The target is a C-type cytochrome from Pseudomonadota.

Target sequence: MYRAFILALGMTGLAATAQAGEADVAAGEKAYQQVCRNCHGPKAQGMSAYPKLADKEADYLTERLETYRAGERIGPNSPLMIPFAQELSDEDIVNIVGYITTAFK

Starting nanobody, numbered sequentially along the chain: QVQLVESGGGLVQAGGSLRLSCAASGNLFSMYVMGWYRQTPGSQRELVATIEFEDDEEAGNTNYVDSVKGRFTISGDNAKNTVYLQMSSLKPEDTAVYYCNLMDYRRRDRRLYMYWGQGTQVTVSS

Structure prediction before any mutation:
């Protein structure tokens, strides 16, 4: 998670932080359908070698995506996720997890 | 757009060897992963091995499931967009339809494209 401030007044030295805010579920849906769907299914139901995500909690999904993005292997199939997770920003992770945990329960 | 053509399957005695090939045609972009999966009737398709490619020519990391480590080798010829699976010390439980897979991530679109081959039968007799 990251934070940023938006400067509300002139150029005086106020720090701006952007909140890593509430998930943007519409952006998460777009990212999911563009990147995740082909492996995990259109309803995150899993298929073949790709696990079901629809029954996972937000903290689990977030930790797994962050771990994979860092290049760390958890199990024998982690290398399938690592190269694609490394393309995700913090905002992408928040949004994708928000989509998965609200759209399929 | 992208097509995958597998070859090299067949019948072999236990302890024998086979080499599968998978040639990808079409335009591949930024980063892609090719791999082999296998499936027996009544089961889900399972991962066998993967190999990563980047924009440049060199193949990157490889990965194997435990049941094939030391017996199977995945390799790539990036100039031909082709991957190979060298299978050695084959066992009857390796009998399956083997499918080539390609996952092509286009950074420009921020979209993953995924393609499957039609499958090639490998049969290992005891």
């Amino acid at each position: 998670m990251y934070r940023a401030f938006i400067l509300a007044l002139g150029m005086t030295g106020l720090a701006a932080t952007a909140q890593a805010g509430e998930a943007d579920v519409a952006a998460g849906e777009k990212a999911y359908q563009q990147v995740c769907r082909n492996c995990h299914g259109p309803k995150a139901q899993g298929m073949s070698a790709y696990p079901k995500l629809a029954d996972k909690e937000a903290d689990y999904l977030t930790e797994r995506l962050e771990t994979y993005r860092a290049g760390e292997r958890i199990g024998p199939n982690s290398p399938l996720m690592i190269p694609f997770a490394q393309e995700l920003s913090d905002e992408d992770i928040v949004n994708i997890v928000g989509y998965i945990t609200t759209a399929f329960k | 757009q992208v097509q995958l053509v597998e070859s090299g399957g067949g019948l072999v005695q236990a302890g024998g060897s086979l080499r599968l090939s998978c040639a990808a045609s079409g335009n591949l972009f930024s980063m892609y992963v090719m791999g082999w999966y296998r499936q027996t009737p009544g089961s889900q398709r399972e991962l066998v091995a993967t190999i990563e490619f980047e924009d440049d020519e060199e193949a990157g990391n490889t990965n194997y499931v435990d049941s094939v480590k030391g017996r199977f080798t995945i390799s790539g010829d990036n100039a031909k967009n082709t991957v190979y699976l060298q299978m050695s010390s084959l066992k009857p439980e390796d009998t399956a339809v083997y499918y080539c897979n390609l996952m092509d991530y286009r950074r420009r679109d921020r979209r993953l494209y995924m393609y499957w081959g039609q499958g090639t039968q490998v049969t290992v007799s005891s």

Every structure here is predicted, and each mutation's effect is inferred from the modelled interface rather than measured.

Round 1 applies R110A+R111N to the starting nanobody, the initial baseline, and predicted affinity falls sharply. In the binder's CDR3 loop, R110 forms a salt bridge with target D92 and R111 rests against target Q34. The mutant cannot be placed reliably on the target, perhaps partly because alanine offers that aspartate no opposite charge.

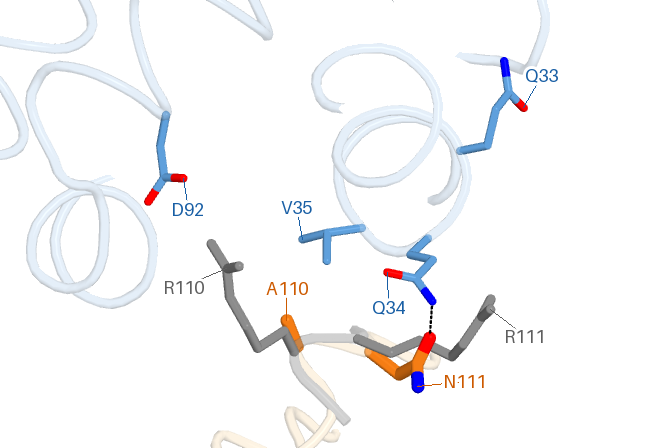
R110A+R111N near target Q34 and D92, with old side chains gray, new ones orange and target residues blue. Only one of the repeated predictions is pictured each time, with dashes for its possible hydrogen bonds; the discussion ignores those that don't recur across predictions.

In round 2, N101T+Y105K+Y113F is computed to be strongly unfavorable. Of these CDR3 residues, only Y105 is well engaged, lying against target V35, F84 and E87. Lysine could in principle pair with the glutamate, but it lacks a broad ring to cover the hydrophobic neighbors. No dependable binding arrangement emerges.

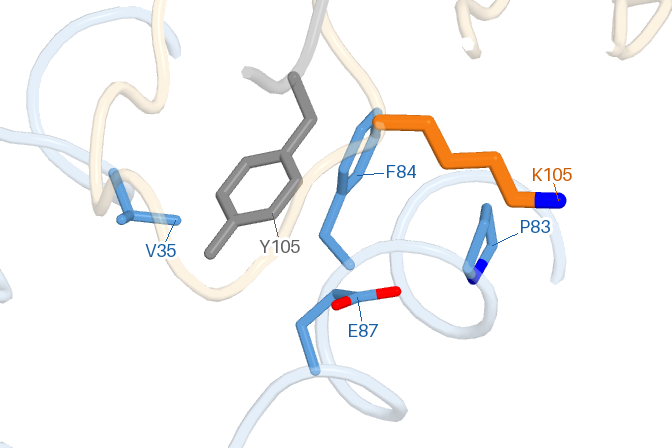
Y105K with target V35, P83, F84 and E87.

Round 3 tests R111D+L112I, which is predicted to diminish binding greatly. Binder L112 sits against target V35 and F84, with backbone-mediated hydrogen bonds to target Q34 and N38. Isoleucine branches closer to the main chain and might disturb this fit, while the aspartate reverses a charge next door. The new contacts are uncertain.

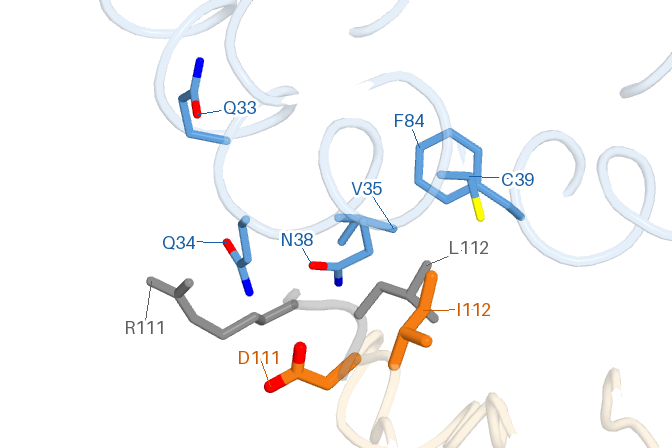
R111D+L112I beside target Q34, V35, N38 and F84.

With Y105F+R110P+Y113F in round 4, predicted affinity drops steeply. Both phenylalanines keep a ring and shed a hydroxyl. Proline is more drastic, removing the charge that pairs with target D92 and constraining the CDR3 backbone. It is a plausible culprit, though the modelled complex is too uncertain to tell.

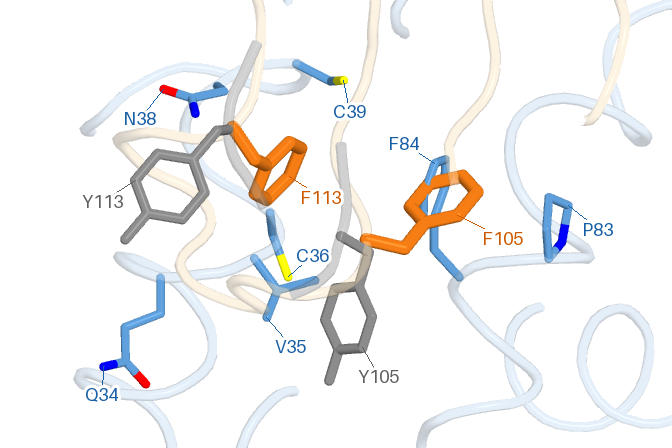
Y105F+Y113F among target V35, N38, P83 and F84.

Round 5, R107G+R111K, is computed to be highly unfavorable. Binder R107 lies along target E87 and forms a salt bridge with it. Glycine can do neither and loosens the loop, whereas lysine preserves the charge at binder position 111. The glycine therefore seems the likelier reason that the mutant finds no clear docking position.

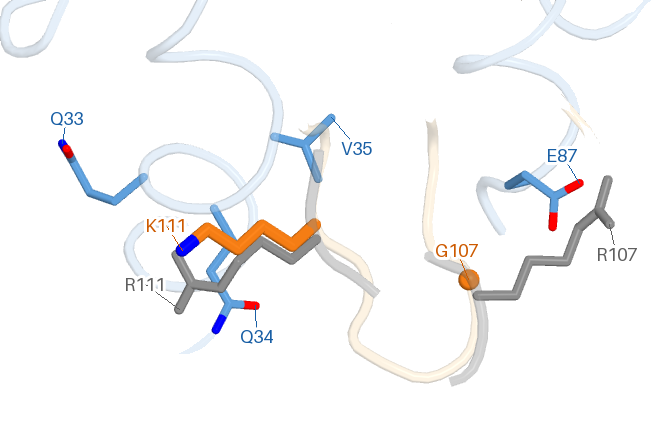
R107G+R111K with target Q34, V35 and E87.

Round 6 brings N101V+R110G and a large fall in predicted affinity. Binder N101 has no consistent contact with the target, while R110 reaches target D92. The mutant's placement is unreliable, as in both earlier rounds that remove this arginine. That suggests its salt bridge matters, although it is never changed alone.

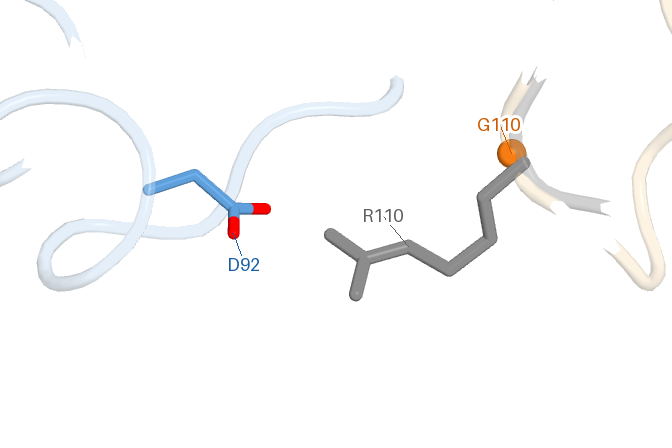
R110G and target D92.

M103I+R111L+L112Y, in round 7, is predicted to diminish binding severely. Binder M103 and L112 both meet the ring of target F84. A branched isoleucine and a much larger tyrosine may crowd this shared surface, since hydrophobic packing depends on shape too. There is no trustworthy mutant complex to confirm this.

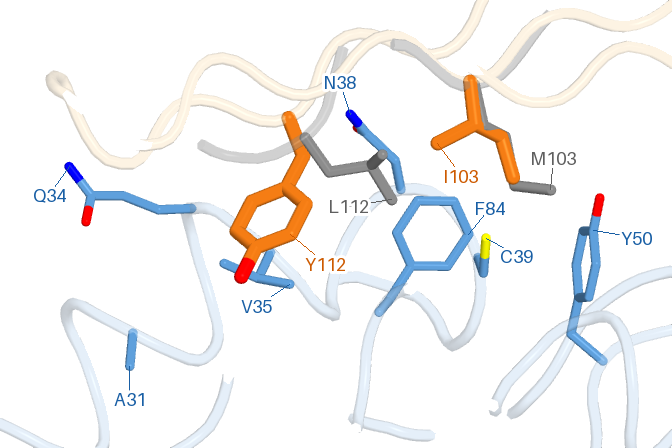
M103I+L112Y around target V35, N38, Y50 and F84.

Round 8 tries D109E+R111T+M114N, which is computed to be unfavorable, though less severely. Binder E109 still only grazes target Q34, and T111 keeps the arginine's contact with it. Binder M114 lies against target N38 and Y50, whereas N114 instead hydrogen-bonds to the N38 backbone. Elsewhere, binder M31 gains contact with target E87 and binder Y37 stops packing against target Y50. The new hydrogen bond may not repay the lost packing around that target tyrosine.

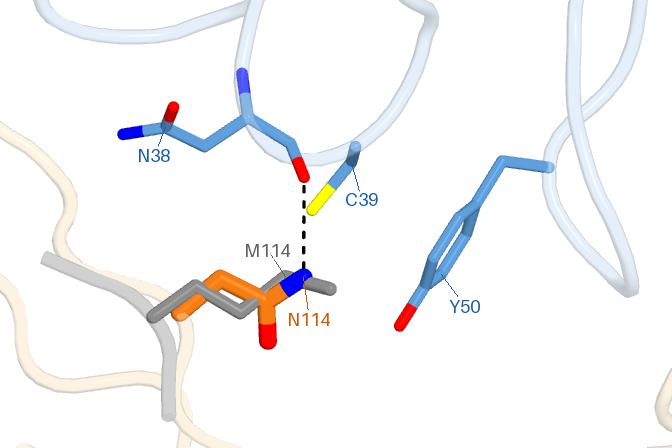
M114N next to target N38, C39 and Y50.

In round 9, M31Y+E52L+M114N lowers predicted affinity greatly. In the baseline, M31 of CDR1 covers target P83 and F84, and E52 of CDR2 meets the same proline. A rigid tyrosine may fit poorly where a flexible methionine sits, but without a reliable mutant complex the contacts cannot single out a cause.

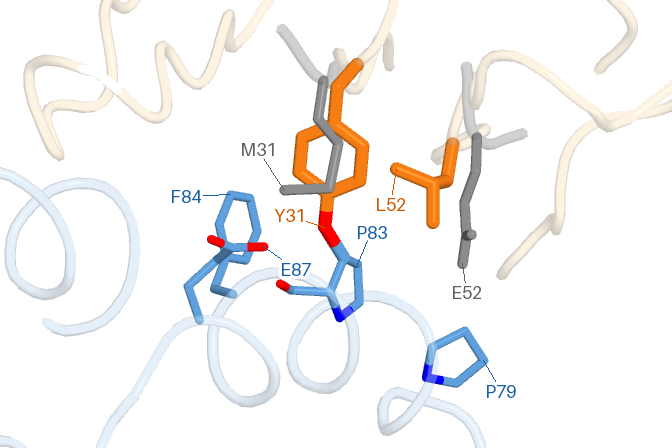
M31Y+E52L near target P79, P83, F84 and E87.

Round 10 introduces T50L+R107Q+D109F, computed to be very unfavorable. Binder T50 touches target L80, where leucine would need more room. Glutamine cannot keep binder R107's salt bridge to target E87, and phenylalanine puts a hydrophobic ring near polar target Q34. Any of these could explain the ill-defined docking. The starting design remains the baseline.

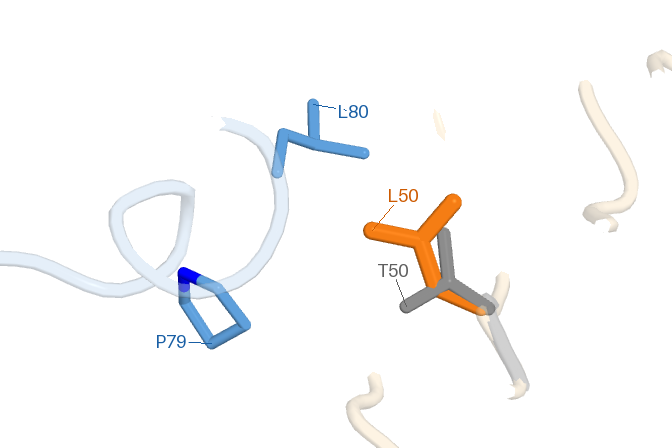
T50L beside target P79 and L80.

Round 11 introduces E52L+Y113D, which is predicted to boost binding. Binder L52 meets target P83 as the glutamate does, and a nonpolar side chain plausibly suits the proline ring better. Binder D113, like the tyrosine, only brushes target N38, but nearby D109 and R110 gain backbone hydrogen bonds to target Q34, hinting that CDR3 settles differently. Either mutation could be responsible, and both enter the baseline.

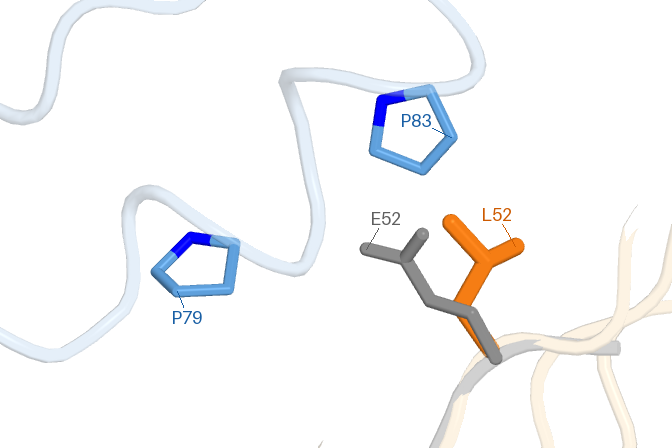
E52L with target P79 and P83.

Y105N+R111T in round 12 sends predicted affinity far below this new baseline. Asparagine is probably too small and polar to replace the binder's ring across target V35, F84 and E87. The mutant has no convincing placement, and since T111 is compatible with a defined complex in round 8, suspicion falls mainly on Y105N.

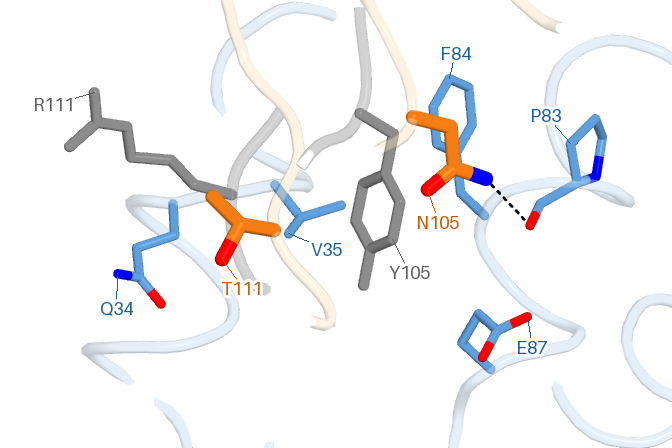
Y105N+R111T among target Q34, V35, F84 and E87.

Round 13, L52Y+D113N, is computed to be strongly unfavorable. Binder Y52 still meets target P83, while N113 loses the faint touch on target N38. Binder M31 and Q44 part from target F84 and S48 respectively, binder N63 switches its hydrogen bond from target R73 to N77, and binder L112 gains packing against target N38. The bulkier tyrosine may shift the whole interface, though the lost negative charge could also matter.

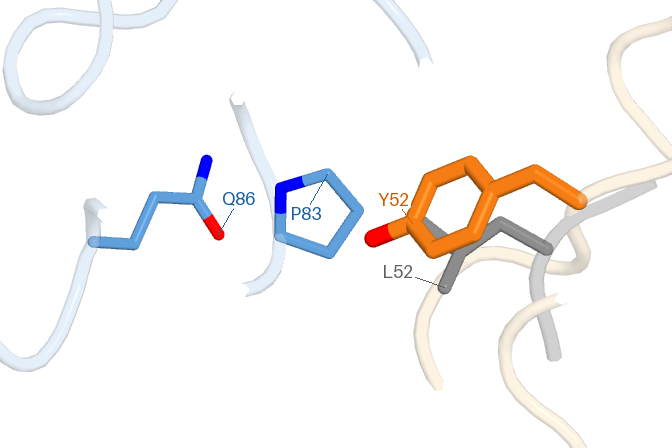
L52Y beside target P83 and Q86.

For round 14, M103L+Y105R is predicted to diminish binding sharply. Baseline M103 contacts target L80 and F84, and leucine preserves its hydrophobic character. Arginine, however, replaces the binder's ring beside target V35 and F84 with a flexible, charged chain. This seems the likelier source of the uncertain docking.

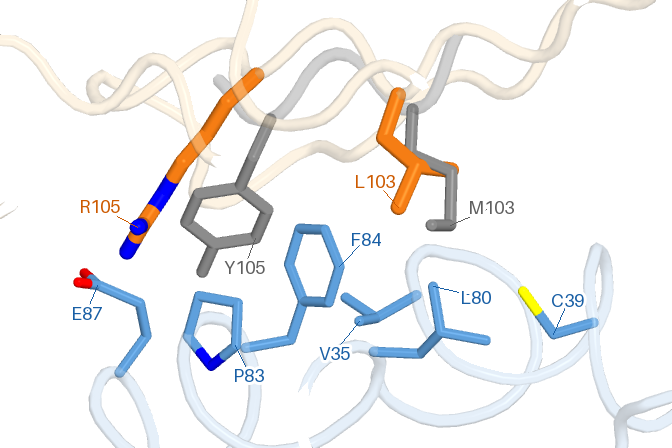
M103L+Y105R with target V35, L80, F84 and E87.

Round 15 tests Y105N+L112S, and predicted affinity plunges. Both original binder side chains cover target V35 and F84, and both replacements are small and polar. They probably leave this hydrophobic patch poorly covered, and no credible bound arrangement is found.

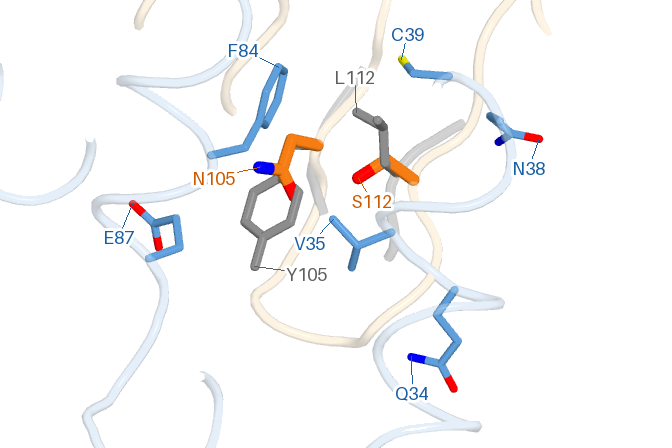
Y105N+L112S near target Q34, V35, N38 and F84.

In round 16, M31K+M103L is computed to be favorable. Binder K31 gives up the methionine's contact with target F84 but stays against P83, hydrogen-bonds to its backbone and forms a salt bridge with target E87. Lysine seems suited to this spot, with a hydrocarbon stem for the proline and a charged tip for the polar groups.

Binder L103 keeps target F84 but releases L80, against which binder Y37 now packs in place of target Y50. Binder Q44 and Y105 lose target S48 and V35 respectively. Both mutations join the baseline, and the tolerance of L103 here points to Y105R as the problem in round 14.

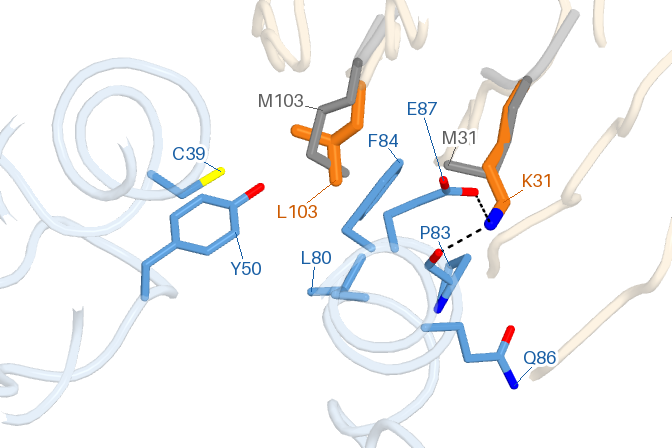
M31K+M103L among target L80, P83, F84 and E87.

With Y32R+R111T+M114N in round 17, predicted affinity rises. Binder M114 lies against target N38, C39 and Y50; N114 keeps the first two and adds a hydrogen bond to the N38 backbone. Binder W116 now meets target Y50, while binder Y37 loses its hydrogen bond to that tyrosine and its contact with target L80. Binder T111 only skims target Q34.

Neither residue at binder position 32 steadily touches the target, yet its neighbors K31 and V33 gain contacts with target F84 and P83 respectively. R111T+M114N also appears in round 8, so its value may depend on the surrounding sequence, or R32 may help indirectly. All three mutations are carried forward.

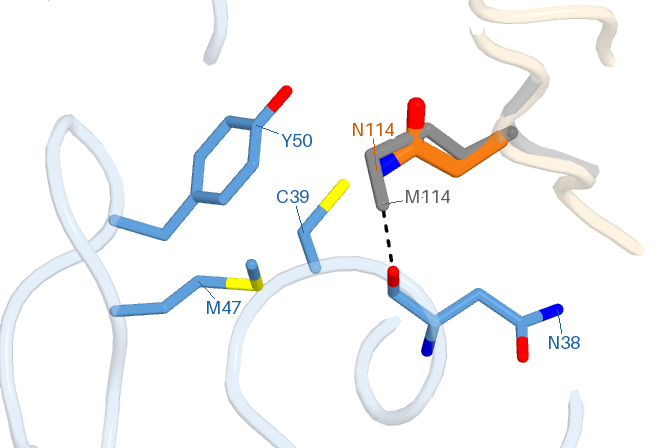
M114N with target N38, C39, M47 and Y50.

Round 18 applies V33P+Y105V, predicted to diminish binding greatly. Binder V33 rests on target P83 and F84, and binder Y105 on target F84 and E87. Proline may distort the CDR1 backbone, and valine, although hydrophobic, lacks tyrosine's reach. The mutant's contacts cannot be assigned reliably.

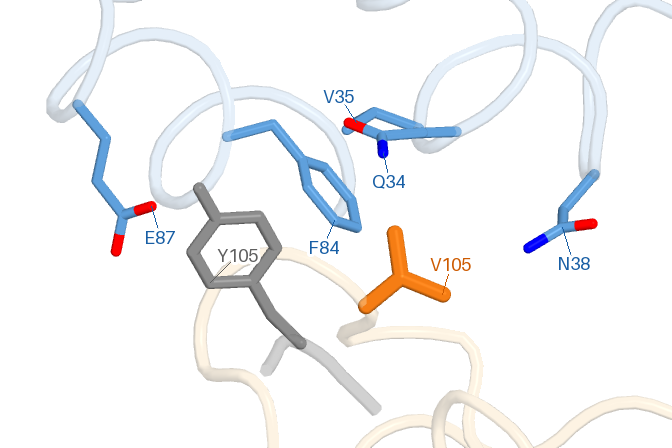
Y105V near target V35, F84 and E87.

L103Y+Y105R in round 19 is computed to be highly unfavorable. Both binder positions adjoin target F84. Adding a ring at one apparently fails to make up for removing it at the other, and may cause crowding of its own. The docking is unresolved, and the baseline stands.

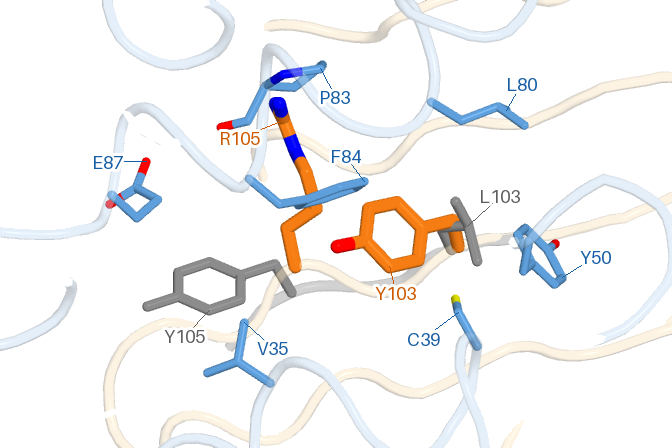
L103Y+Y105R around target Y50, L80, F84 and E87.

The best design comes from round 17. It carries M31K+Y32R+E52L+M103L+R111T+Y113D+M114N, and its predicted binding is far better than that of the starting nanobody.

Final sequence: QVQLVESGGGLVQAGGSLRLSCAASGNLFSKRVMGWYRQTPGSQRELVATILFEDDEEAGNTNYVDSVKGRFTISGDNAKNTVYLQMSSLKPEDTAVYYCNLLDYRRRDRTLDNYWGQGTQVTVSS

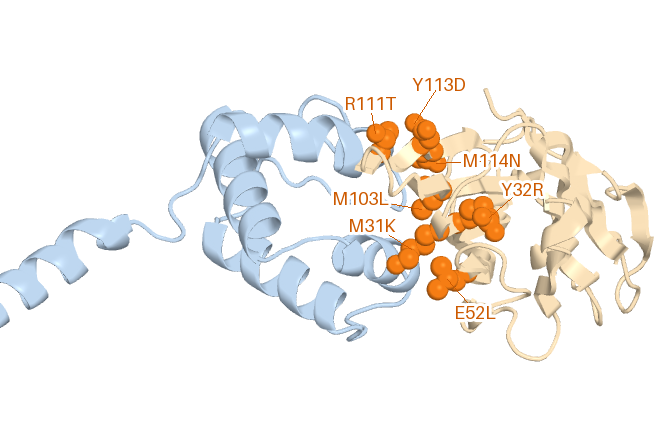
The whole final complex, with the target pale blue, the binder pale orange and side chains that differ from the start as orange spheres.

The predictions favor a binder that surrounds target P83 and F84 with well-fitted nonpolar side chains: V33, L52, L103 and L112, together with the ring of Y105. Around this center, they favor positive charges, with binder K31 and R107 facing target E87 and binder R110 facing target D92. Hydrogen bonds involving backbone atoms tie binder D109, L112 and N114 to the target helix bearing Q34 and N38. In the binder's framework, polar N63 pairs with target R73 and aromatic W116 covers target Y50. Binder positions 32, 111 and 113 are peripheral and can accept polar or charged residues in suitable combinations.

The predictions disfavor every tested combination that replaces binder Y105, R107, R110 or L112, or that puts a bulky tyrosine at binder position 31, 52 or 103. Because the mutations always come in groups, these are patterns rather than isolated effects. They favor preserving those CDR3 residues and refining their neighbors with side chains of similar size.